Q: The target is Uu.00g134480.m01.CDS01 from Anthostomella pinea, possibly just one domain of it: MATMVEQKVSRAEERLGFTFTVDKGPCVESLNTAGLTFYQGQRVRKNNVLAVHGDIQAAAYLSTLWIGKDGLTKGQWTEIRKLLANENLAQVGVAHGLEECVILNHGTTQVSGGMMATTVEALLGAVHLAGGSEALGRVMARLGLIHNLLT

The starting design is a 66-residue minibinder: QRFYFNVDDVFPDDDDEANRARVGAVLRRMGGDDDSHLRAFRRFRREKGLPLRAAFVAYMEAVSAQ

Backbone model:
């Protein structure tokens, strides 16, 4: 019988269209907002650190697409960067059913907008660790995080 | 290398018998179907004199620190 955390990882992979085939650890960390989560006997840290990595790598990926376009302005970059604002990331996470994937402390019944945004960033960070920028770009496209100006 | 879990899923309520069984199931999975973790946990709990959940958390923290 799969544990609740194992079920949450499987749901997240389905929603992302990406499977952590070598090591589920980054995915477990990305979903983790709880203090007592264990992966292969090791305590799993909360997802806020991995979220920093995800934010940076997602911005870098968009920037790489952006610098390759003709006629670009800083105003266009400002609009592209808004896709990664916490408000949009939270909406993206809800729209893709990621609320039910978050590992919560006992007594926590809701995933806040801040928790959702951080979890999305952490998942992108986990995807980047597992499959690099190529995998990150595919997941970002699936989540609607590639701005139309870049297509 | 095989599984991951959260402690609160092991203790969904105050049913001590069921919770003891869930703790045993986790500890057996950790040991790859031998009883080494289960025996170590029972010894650990007896030595610490802790209630089941507190003992299990402390045991997992000790294992994780290794």
């Amino acid at each position: 019988m799969a544990t609740m955390v194992e079920q949450k990882v499987s749901r997240a992979e389905e929603r992302l269209g990406f499977t952590f085939t070598v090591d589920k650890g980054p995915c477990v960390e990305s979903l983790n907002t709880a203090g007592l989560t264990f992966y292969q006997g090791q305590r799993v840290r909360k997802n806020n650190v991995l979220a920093v990595h995800g934010d940076i790598q997602a911005a870098a990926y968009l920037s790489t697409l952006w610098i390759g376009k003709d006629g670009l302005t800083k105003g266009q970059w400002t609009e592209i960067r808004k896709l990664l604002a916490n408000e949009n990331l939270a909406q993206v996470g809800v729209a893709h059913g990621l609320e039910e994937c978050v590992i919560l402390n006992h007594g926590t019944t809701q995933v806040s907008g801040g928790m959702m945004a951080t979890t999305v960033e952490a998942l992108l960070g986990a995807v980047h660790l597992a499959g690099g920028s190529e995998a990150l770009g595919r997941v970002m496209a699936r989540l609607g995080l590639i701005h139309n100006l870049l297509t | 290398q095989r599984f991951y879990f959260n402690v609160d899923d092991v203790f969904p309520d105050d049913d001590d018998e069921a919770n003891r069984a869930r703790v045993g199931a986790v500890l057996r999975r950790m040991g790859g179907d031998d009883d080494s973790h289960l025996r170590a946990f029972r010894r650990f709990r007896r030595e610490k004199g802790l209630p089941l959940r507190a003992a299990f958390v402390a045991y997992m923290e000790a294992v994780s620190a290794q």

How does it sit on the target?

A: All structures and binding outcomes here are computed predictions, not assay measurements. The binder's first strand and flanking loops run alongside target Leu36 to Gln40, joined by backbone hydrogen bonds. Binder Tyr4 lies against target Val5, Glu6, Val9, Lys24, Val28 and Tyr39. Arg29, in the binder's first helix, forms a salt bridge with target Glu6, while the third helix covers target Leu36, Phe38, Gln42 and Arg43.

Q: My colleague thinks the mutant with D9H and R29K binds more poorly than this parent sequence. Is that true?

A: Yes, predicted binding is far weaker. In the parent, loop residue Asp9 rests on target Met4, and Arg29 pairs with target Glu6. The mutant has no reliable placement, so its contacts are unknown, and neither substitution can be singled out.

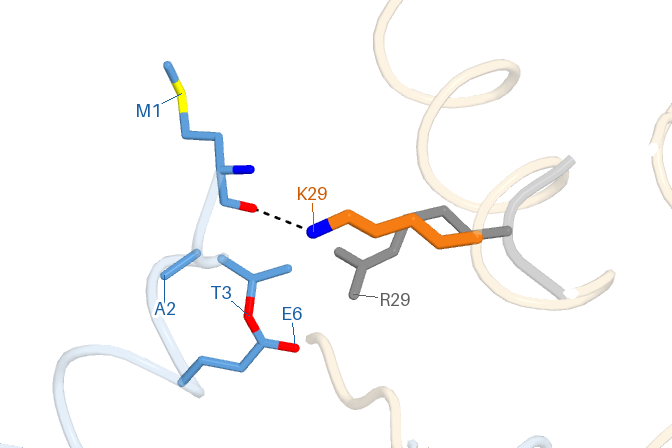
R29K beside target Met1, Thr3 and Glu6, with the old side chain gray, the new one orange and target residues blue. Only one of the repeated predictions is pictured each time, with dashes for its possible hydrogen bonds; only those that persist from model to model count as bonds in the text.

Q: Would E61R leave binding unaffected?

A: No, binding is predicted to drop. Glu61, in the binder's third helix, forms a salt bridge with target Arg43. Arginine there would bring like charges together, which may be why no dependable binding arrangement emerges.

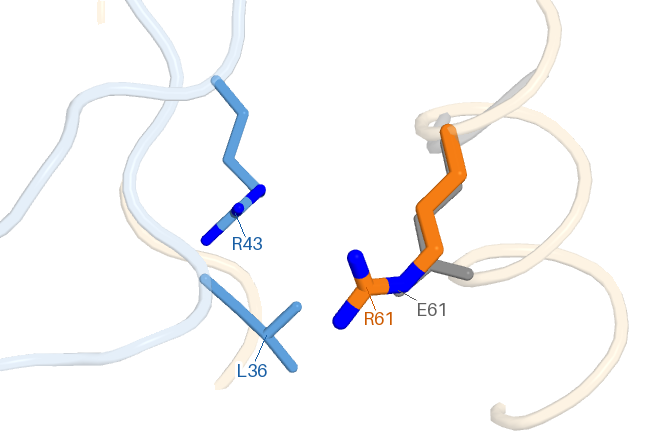
E61R with target Leu36 and Arg43.

Q: Does the binder attach better with E61R and S64R together?

A: No, it is predicted to attach less well, and its position is uncertain. The parent's Ser64 touches target Gln42 and hydrogen-bonds to the backbone of Arg43. Replacing it and Glu61 with arginines probably crowds positive charge around that target residue.

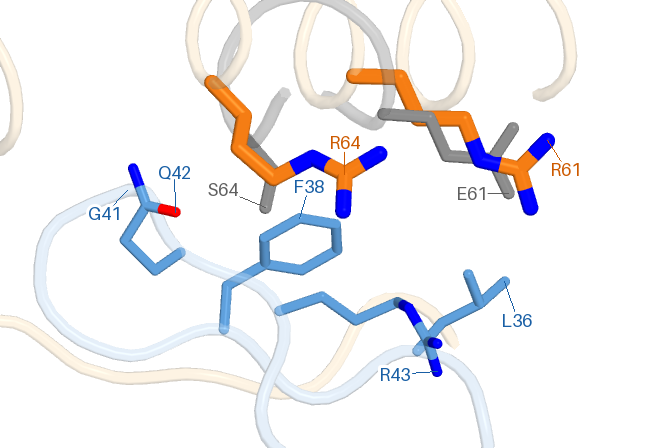
S64R and E61R with target Phe38, Gln42 and Arg43.

Q: Does D9G bind more poorly than the parent sequence?

A: Yes, according to the prediction, which cannot place it with confidence. Glycine has no side chain to rest on target Met4 as Asp9 does, and it may also loosen the binder's loop.

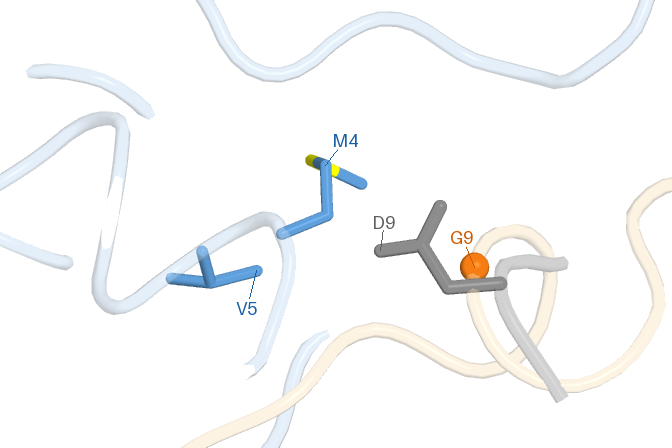
D9G with target Met4 and Val5.

Q: Would A21R leave binding unchanged?

A: Yes, essentially unchanged in the prediction. At this spot in the binder's first helix, neither alanine nor arginine keeps up any contact with the target. The parent sequence stays.

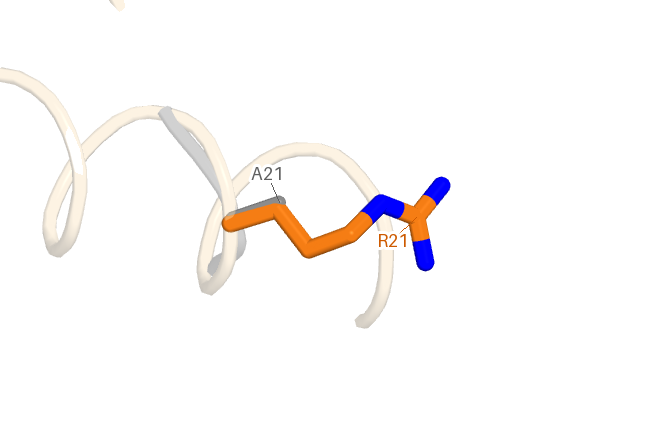
A21R, with no target residue near enough to draw.

Q: Is attachment better after F3R and F5W?

A: No, it is expected to be worse, with no trustworthy pose. Binder Phe3 and Phe5 both touch target Thr3 and pair their backbones with target Gln40 and Phe38, respectively, and Phe5 also leans on Phe38. Added charge or a larger ring might disturb this pairing.

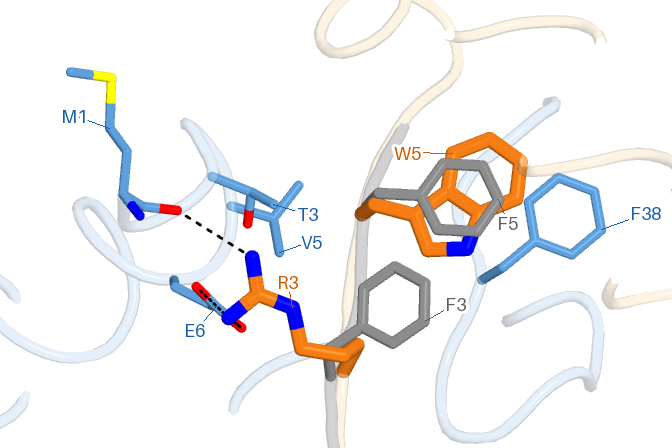
F3R and F5W with target Thr3, Val5 and Phe38.

Q: My colleague expects S64M to bind more poorly. Does it?

A: Yes, predicted binding is weaker, and the pose is unresolved. Methionine is longer than serine and lacks a hydroxyl, so it probably cannot reproduce the close polar fit against target Gln42 and the Arg43 backbone.

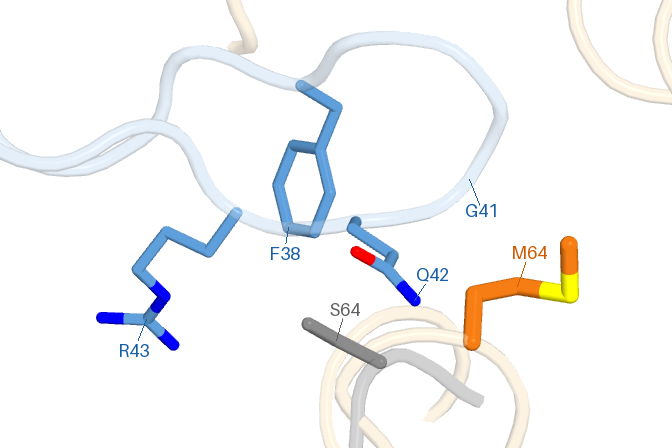
S64M with target Gly41, Gln42 and Arg43.

Q: Would binding be unaffected by Y4D with R29E?

A: No, it is predicted to fall sharply, leaving no reliable pose. Aspartate would put charge where binder Tyr4 meets a largely hydrophobic patch, and glutamate in place of Arg29 would face the similarly charged target Glu6. Either could contribute.

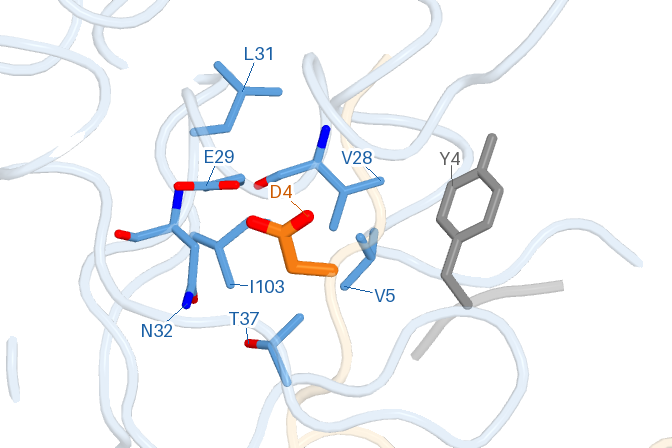
Y4D, laid onto the earlier design's pose, with target Val5, Val28, Thr37 and Ile103.

Q: Does the binder attach better after Y4I?

A: Yes, it is predicted to attach better, and this becomes the parent sequence. Ile4 gives up tyrosine's contacts with target Val9 and Lys24 but still meets Val5, Glu6, Val28 and Tyr39. Its backbone hydrogen-bonds to target Glu6 as well as Thr3, and binder Arg2 gains a bond to the backbone of target Val22. A compact, branched hydrophobe may let the strand settle more closely.

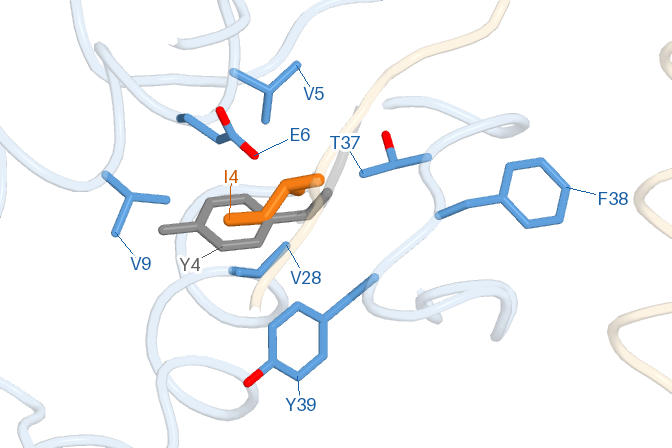
Y4I with target Val5, Glu6, Val9, Val28 and Tyr39.

Q: Does R29K with S64A bind more poorly than the new parent?

A: Yes, much more poorly in the prediction. Lys29 retains arginine's salt bridge with target Glu6 and its hydrogen bond to the Met1 backbone. Ala64, however, loses the bond to the target's Arg43 backbone and only grazes that loop, while binder Phe3 leaves target Thr3. The missing hydroxyl is a plausible cause, though it is not tested alone here.

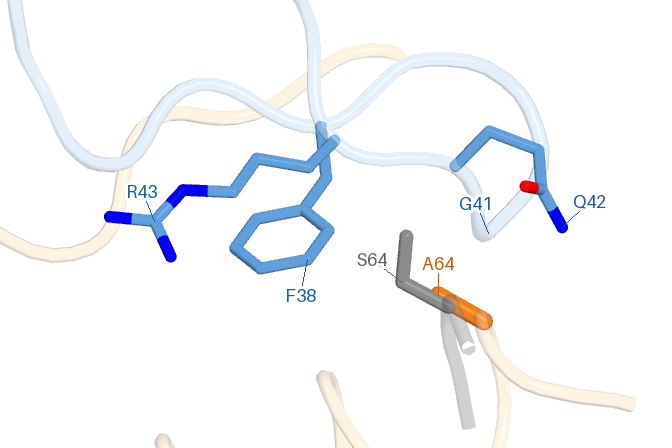
S64A with target Gly41, Gln42 and Arg43.

Q: Would F3V with E47R leave binding unaffected?

A: No, predicted binding rises greatly, and both substitutions enter the parent sequence. Val3 keeps the backbone pairing with target Gln40 but drops phenylalanine's contact with Thr3. Position 47, in the binder's second helix, has no lasting target contact before or after. The contacts do not explain the gain, and neither substitution can take sole credit.

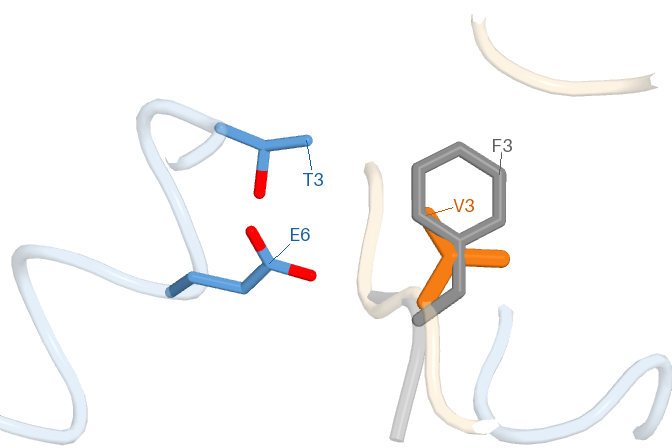
F3V with target Thr3 and Glu6.

Q: Does R29Y make the binder attach better?

A: No, it is predicted to attach far less well, without a settled pose. Uncharged tyrosine cannot replace the salt bridge between binder Arg29 and target Glu6, which suggests that this pairing matters.

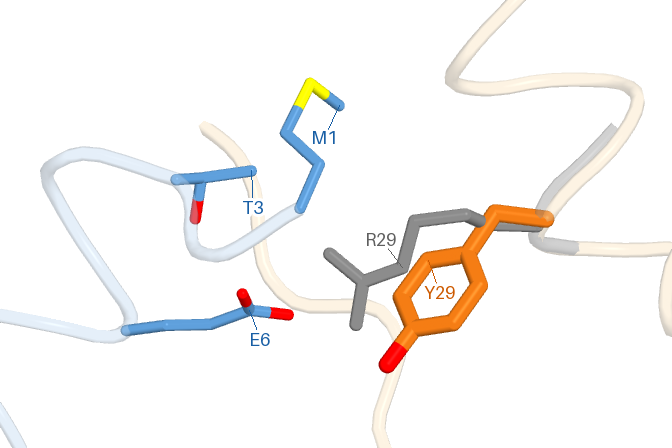
R29Y with target Met1, Thr3 and Glu6.

Q: My colleague suspects that M30L binds more poorly. Is that so?

A: No, predicted binding is comparable, and the parent is kept. Met30, in the binder's first helix, only brushes target Gly41, and leucine brushes Gln40 and Gly41 just as lightly.

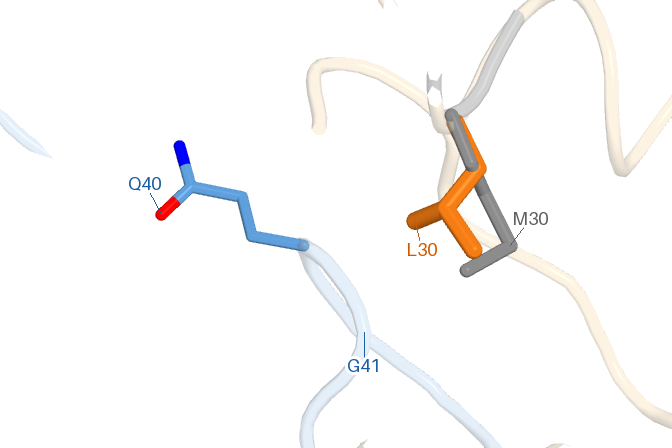
M30L with target Gln40 and Gly41.

Q: Would N6W with P12T make no difference?

A: No, a large drop is predicted, with no credible placement. Asn6, on the binder's strand, hydrogen-bonds to target Thr37 and the Leu36 backbone, which bulky tryptophan is unlikely to mimic. Pro12 makes no regular target contact, but replacing it could also matter by changing the binder's loop.

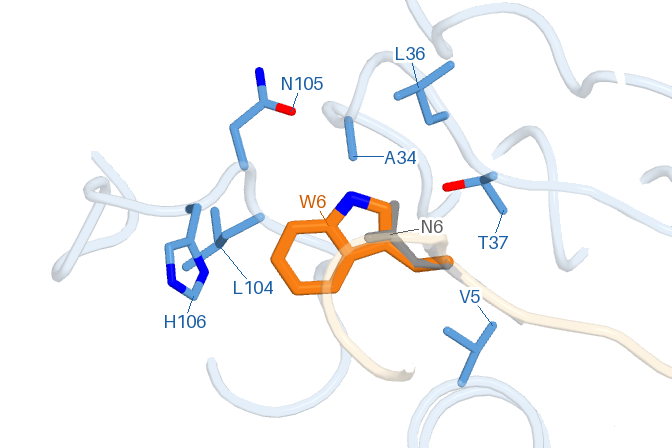
N6W with target Leu36, Thr37 and His106.

Q: Is attachment better with D9H and M30F?

A: No, it is predicted to be much worse. His9 still touches target Met4 but loses the hydrogen bond that Asp9 makes to target His106 in this parent. Phe30 presses on target Gly41, binder Met60 loses contact with it, and binder Ser64 trades its bond to the Arg43 backbone for one to target Gln42. The lost bond, a displaced third helix, or both may be responsible.

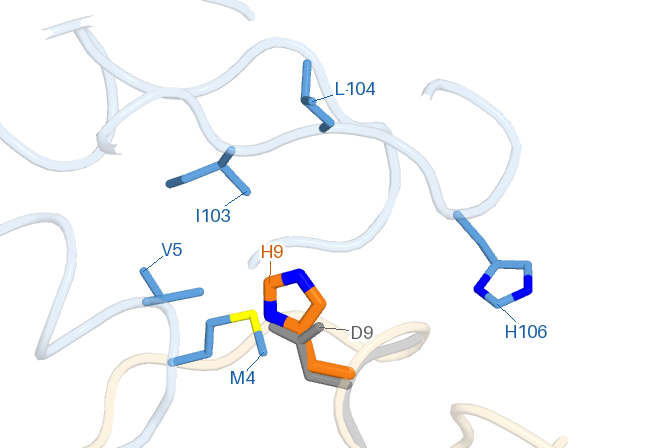
D9H with target Met4, Val5 and His106.

Q: Does the mutant with D9M and E61M bind more poorly?

A: Yes, far more poorly by prediction. Met9 touches target Met4 and Val5 but makes no bond to His106. Met61 exchanges the salt bridge with target Arg43 for packing against Phe38 and Arg43. The extra packing apparently cannot offset the lost polar interactions, though their separate effects are unknown.

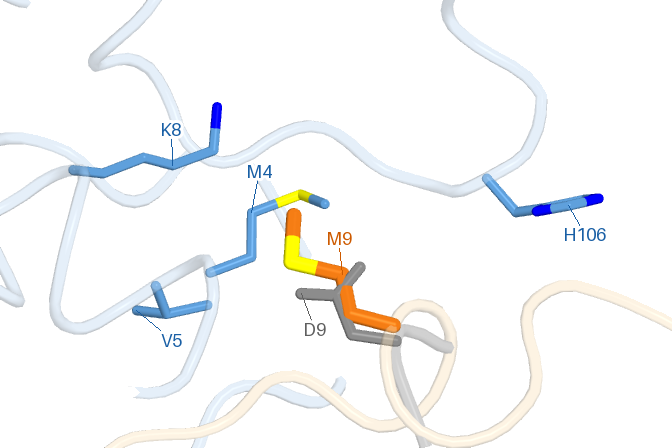
D9M with target Met4, Val5 and His106.

Q: Would R2P with E61L leave binding as it is?

A: No, binding is predicted to rise, and this becomes the parent sequence. Pro2 loses arginine's bond to the target's Val22 backbone, but lies against Tyr39 as well as Gln40 and may stiffen the binder's opening loop. Leu61 replaces the salt bridge with packing on target Phe38 and Arg43. Credit cannot be divided, but that bridge seems dispensable here. Since Met61 makes similar contacts, the previous mutant's loss may owe more to D9M.

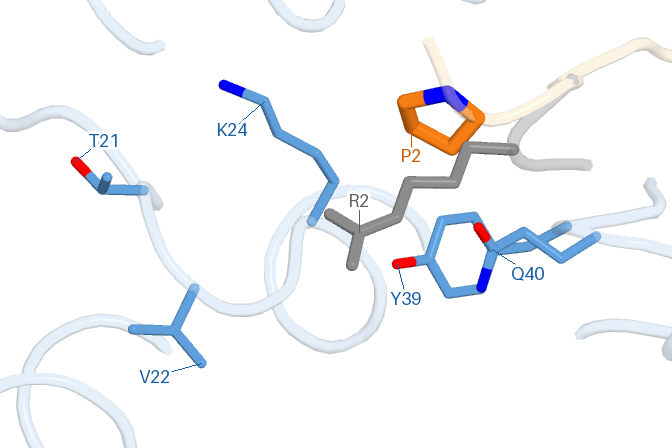
R2P with target Val22, Tyr39 and Gln40.

Q: Does the binder attach better after A25R?

A: No, about as before in the prediction, so the parent stands. Neither side chain at this position in the binder's first helix engages the target consistently.

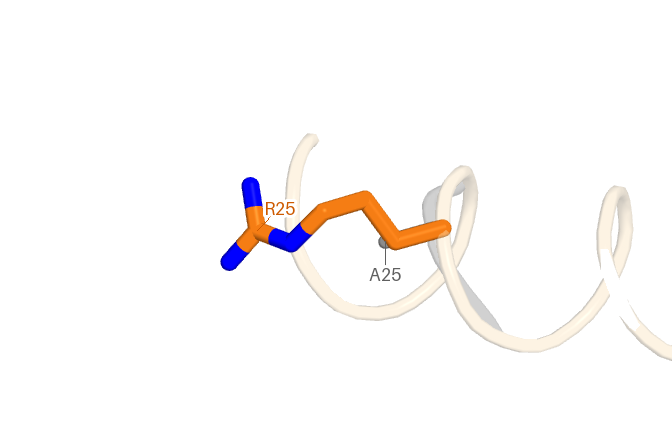
A25R, with no target residue within drawing range.

Q: My colleague thinks P2M with R53M binds more poorly. Is that true?

A: Yes, predicted binding is far weaker, and no firm pose is found. Methionine is more flexible than Pro2 and may sit less well on target Tyr39 and Gln40. Arg53, in the binder's third helix, only skims target Leu36, but its replacement could contribute too.

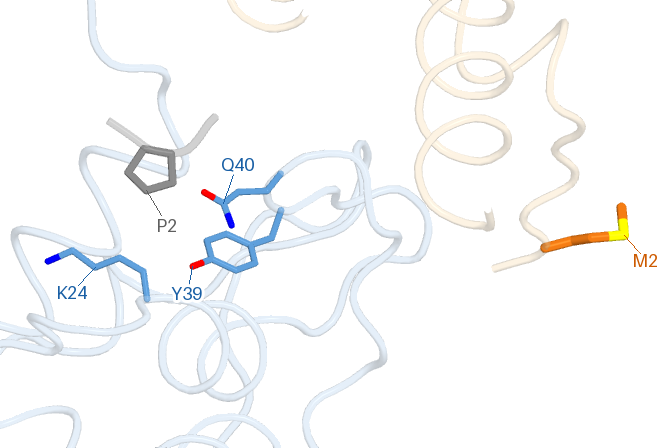
P2M, laid onto the earlier design's pose, with target Lys24, Tyr39 and Gln40.

Q: Which design is best overall?

A: The one carrying R2P, F3V, Y4I, E47R and E61L. It has a confidently modelled interface and is predicted to bind far better than the starting design. Its sequence is: QPVIFNVDDVFPDDDDEANRARVGAVLRRMGGDDDSHLRAFRRFRRRKGLPLRAAFVAYMLAVSAQ

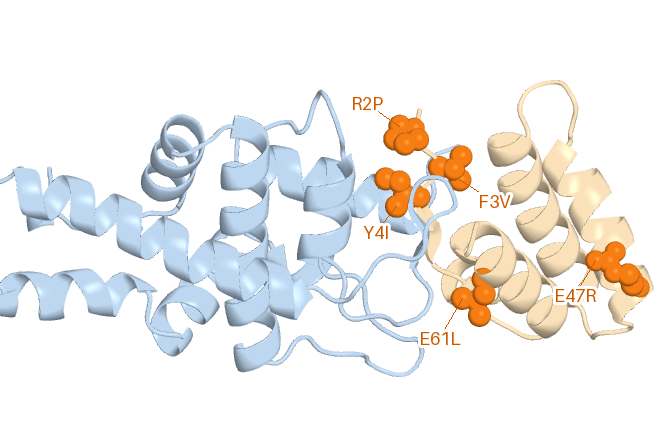
The whole final complex, with the target pale blue, the binder pale orange and side chains that differ from the start as orange spheres.

Q: What does this target want from a binder?

A: The predictions favor a strand whose backbone pairs with target Leu36, Phe38 and Gln40 through binder positions 7, 5 and 3. Position 4 suits a compact hydrophobe against target Val5, Val28 and Tyr39, and isoleucine there is the only gain traced to a single substitution. Pro2, Val3 and Leu61 accompany gains made in pairs. The best design also retains Phe5, Val7, Val57 and Met60 over target Leu36 and Phe38, and Asp8 against target His106.

Among polar residues, the predictions favor keeping binder Arg29 opposite target Glu6, Asp9 near Met4 and His106, and a small hydrogen-bonding Ser64 at the Arg43 backbone. Asn6 beside target Thr37 probably belongs with them. They disfavor arginine at 61, tyrosine at 29, glycine at 9 and methionine at 64, and, on evidence from paired substitutions only, negative charge at 4 and tryptophan at 5 or 6.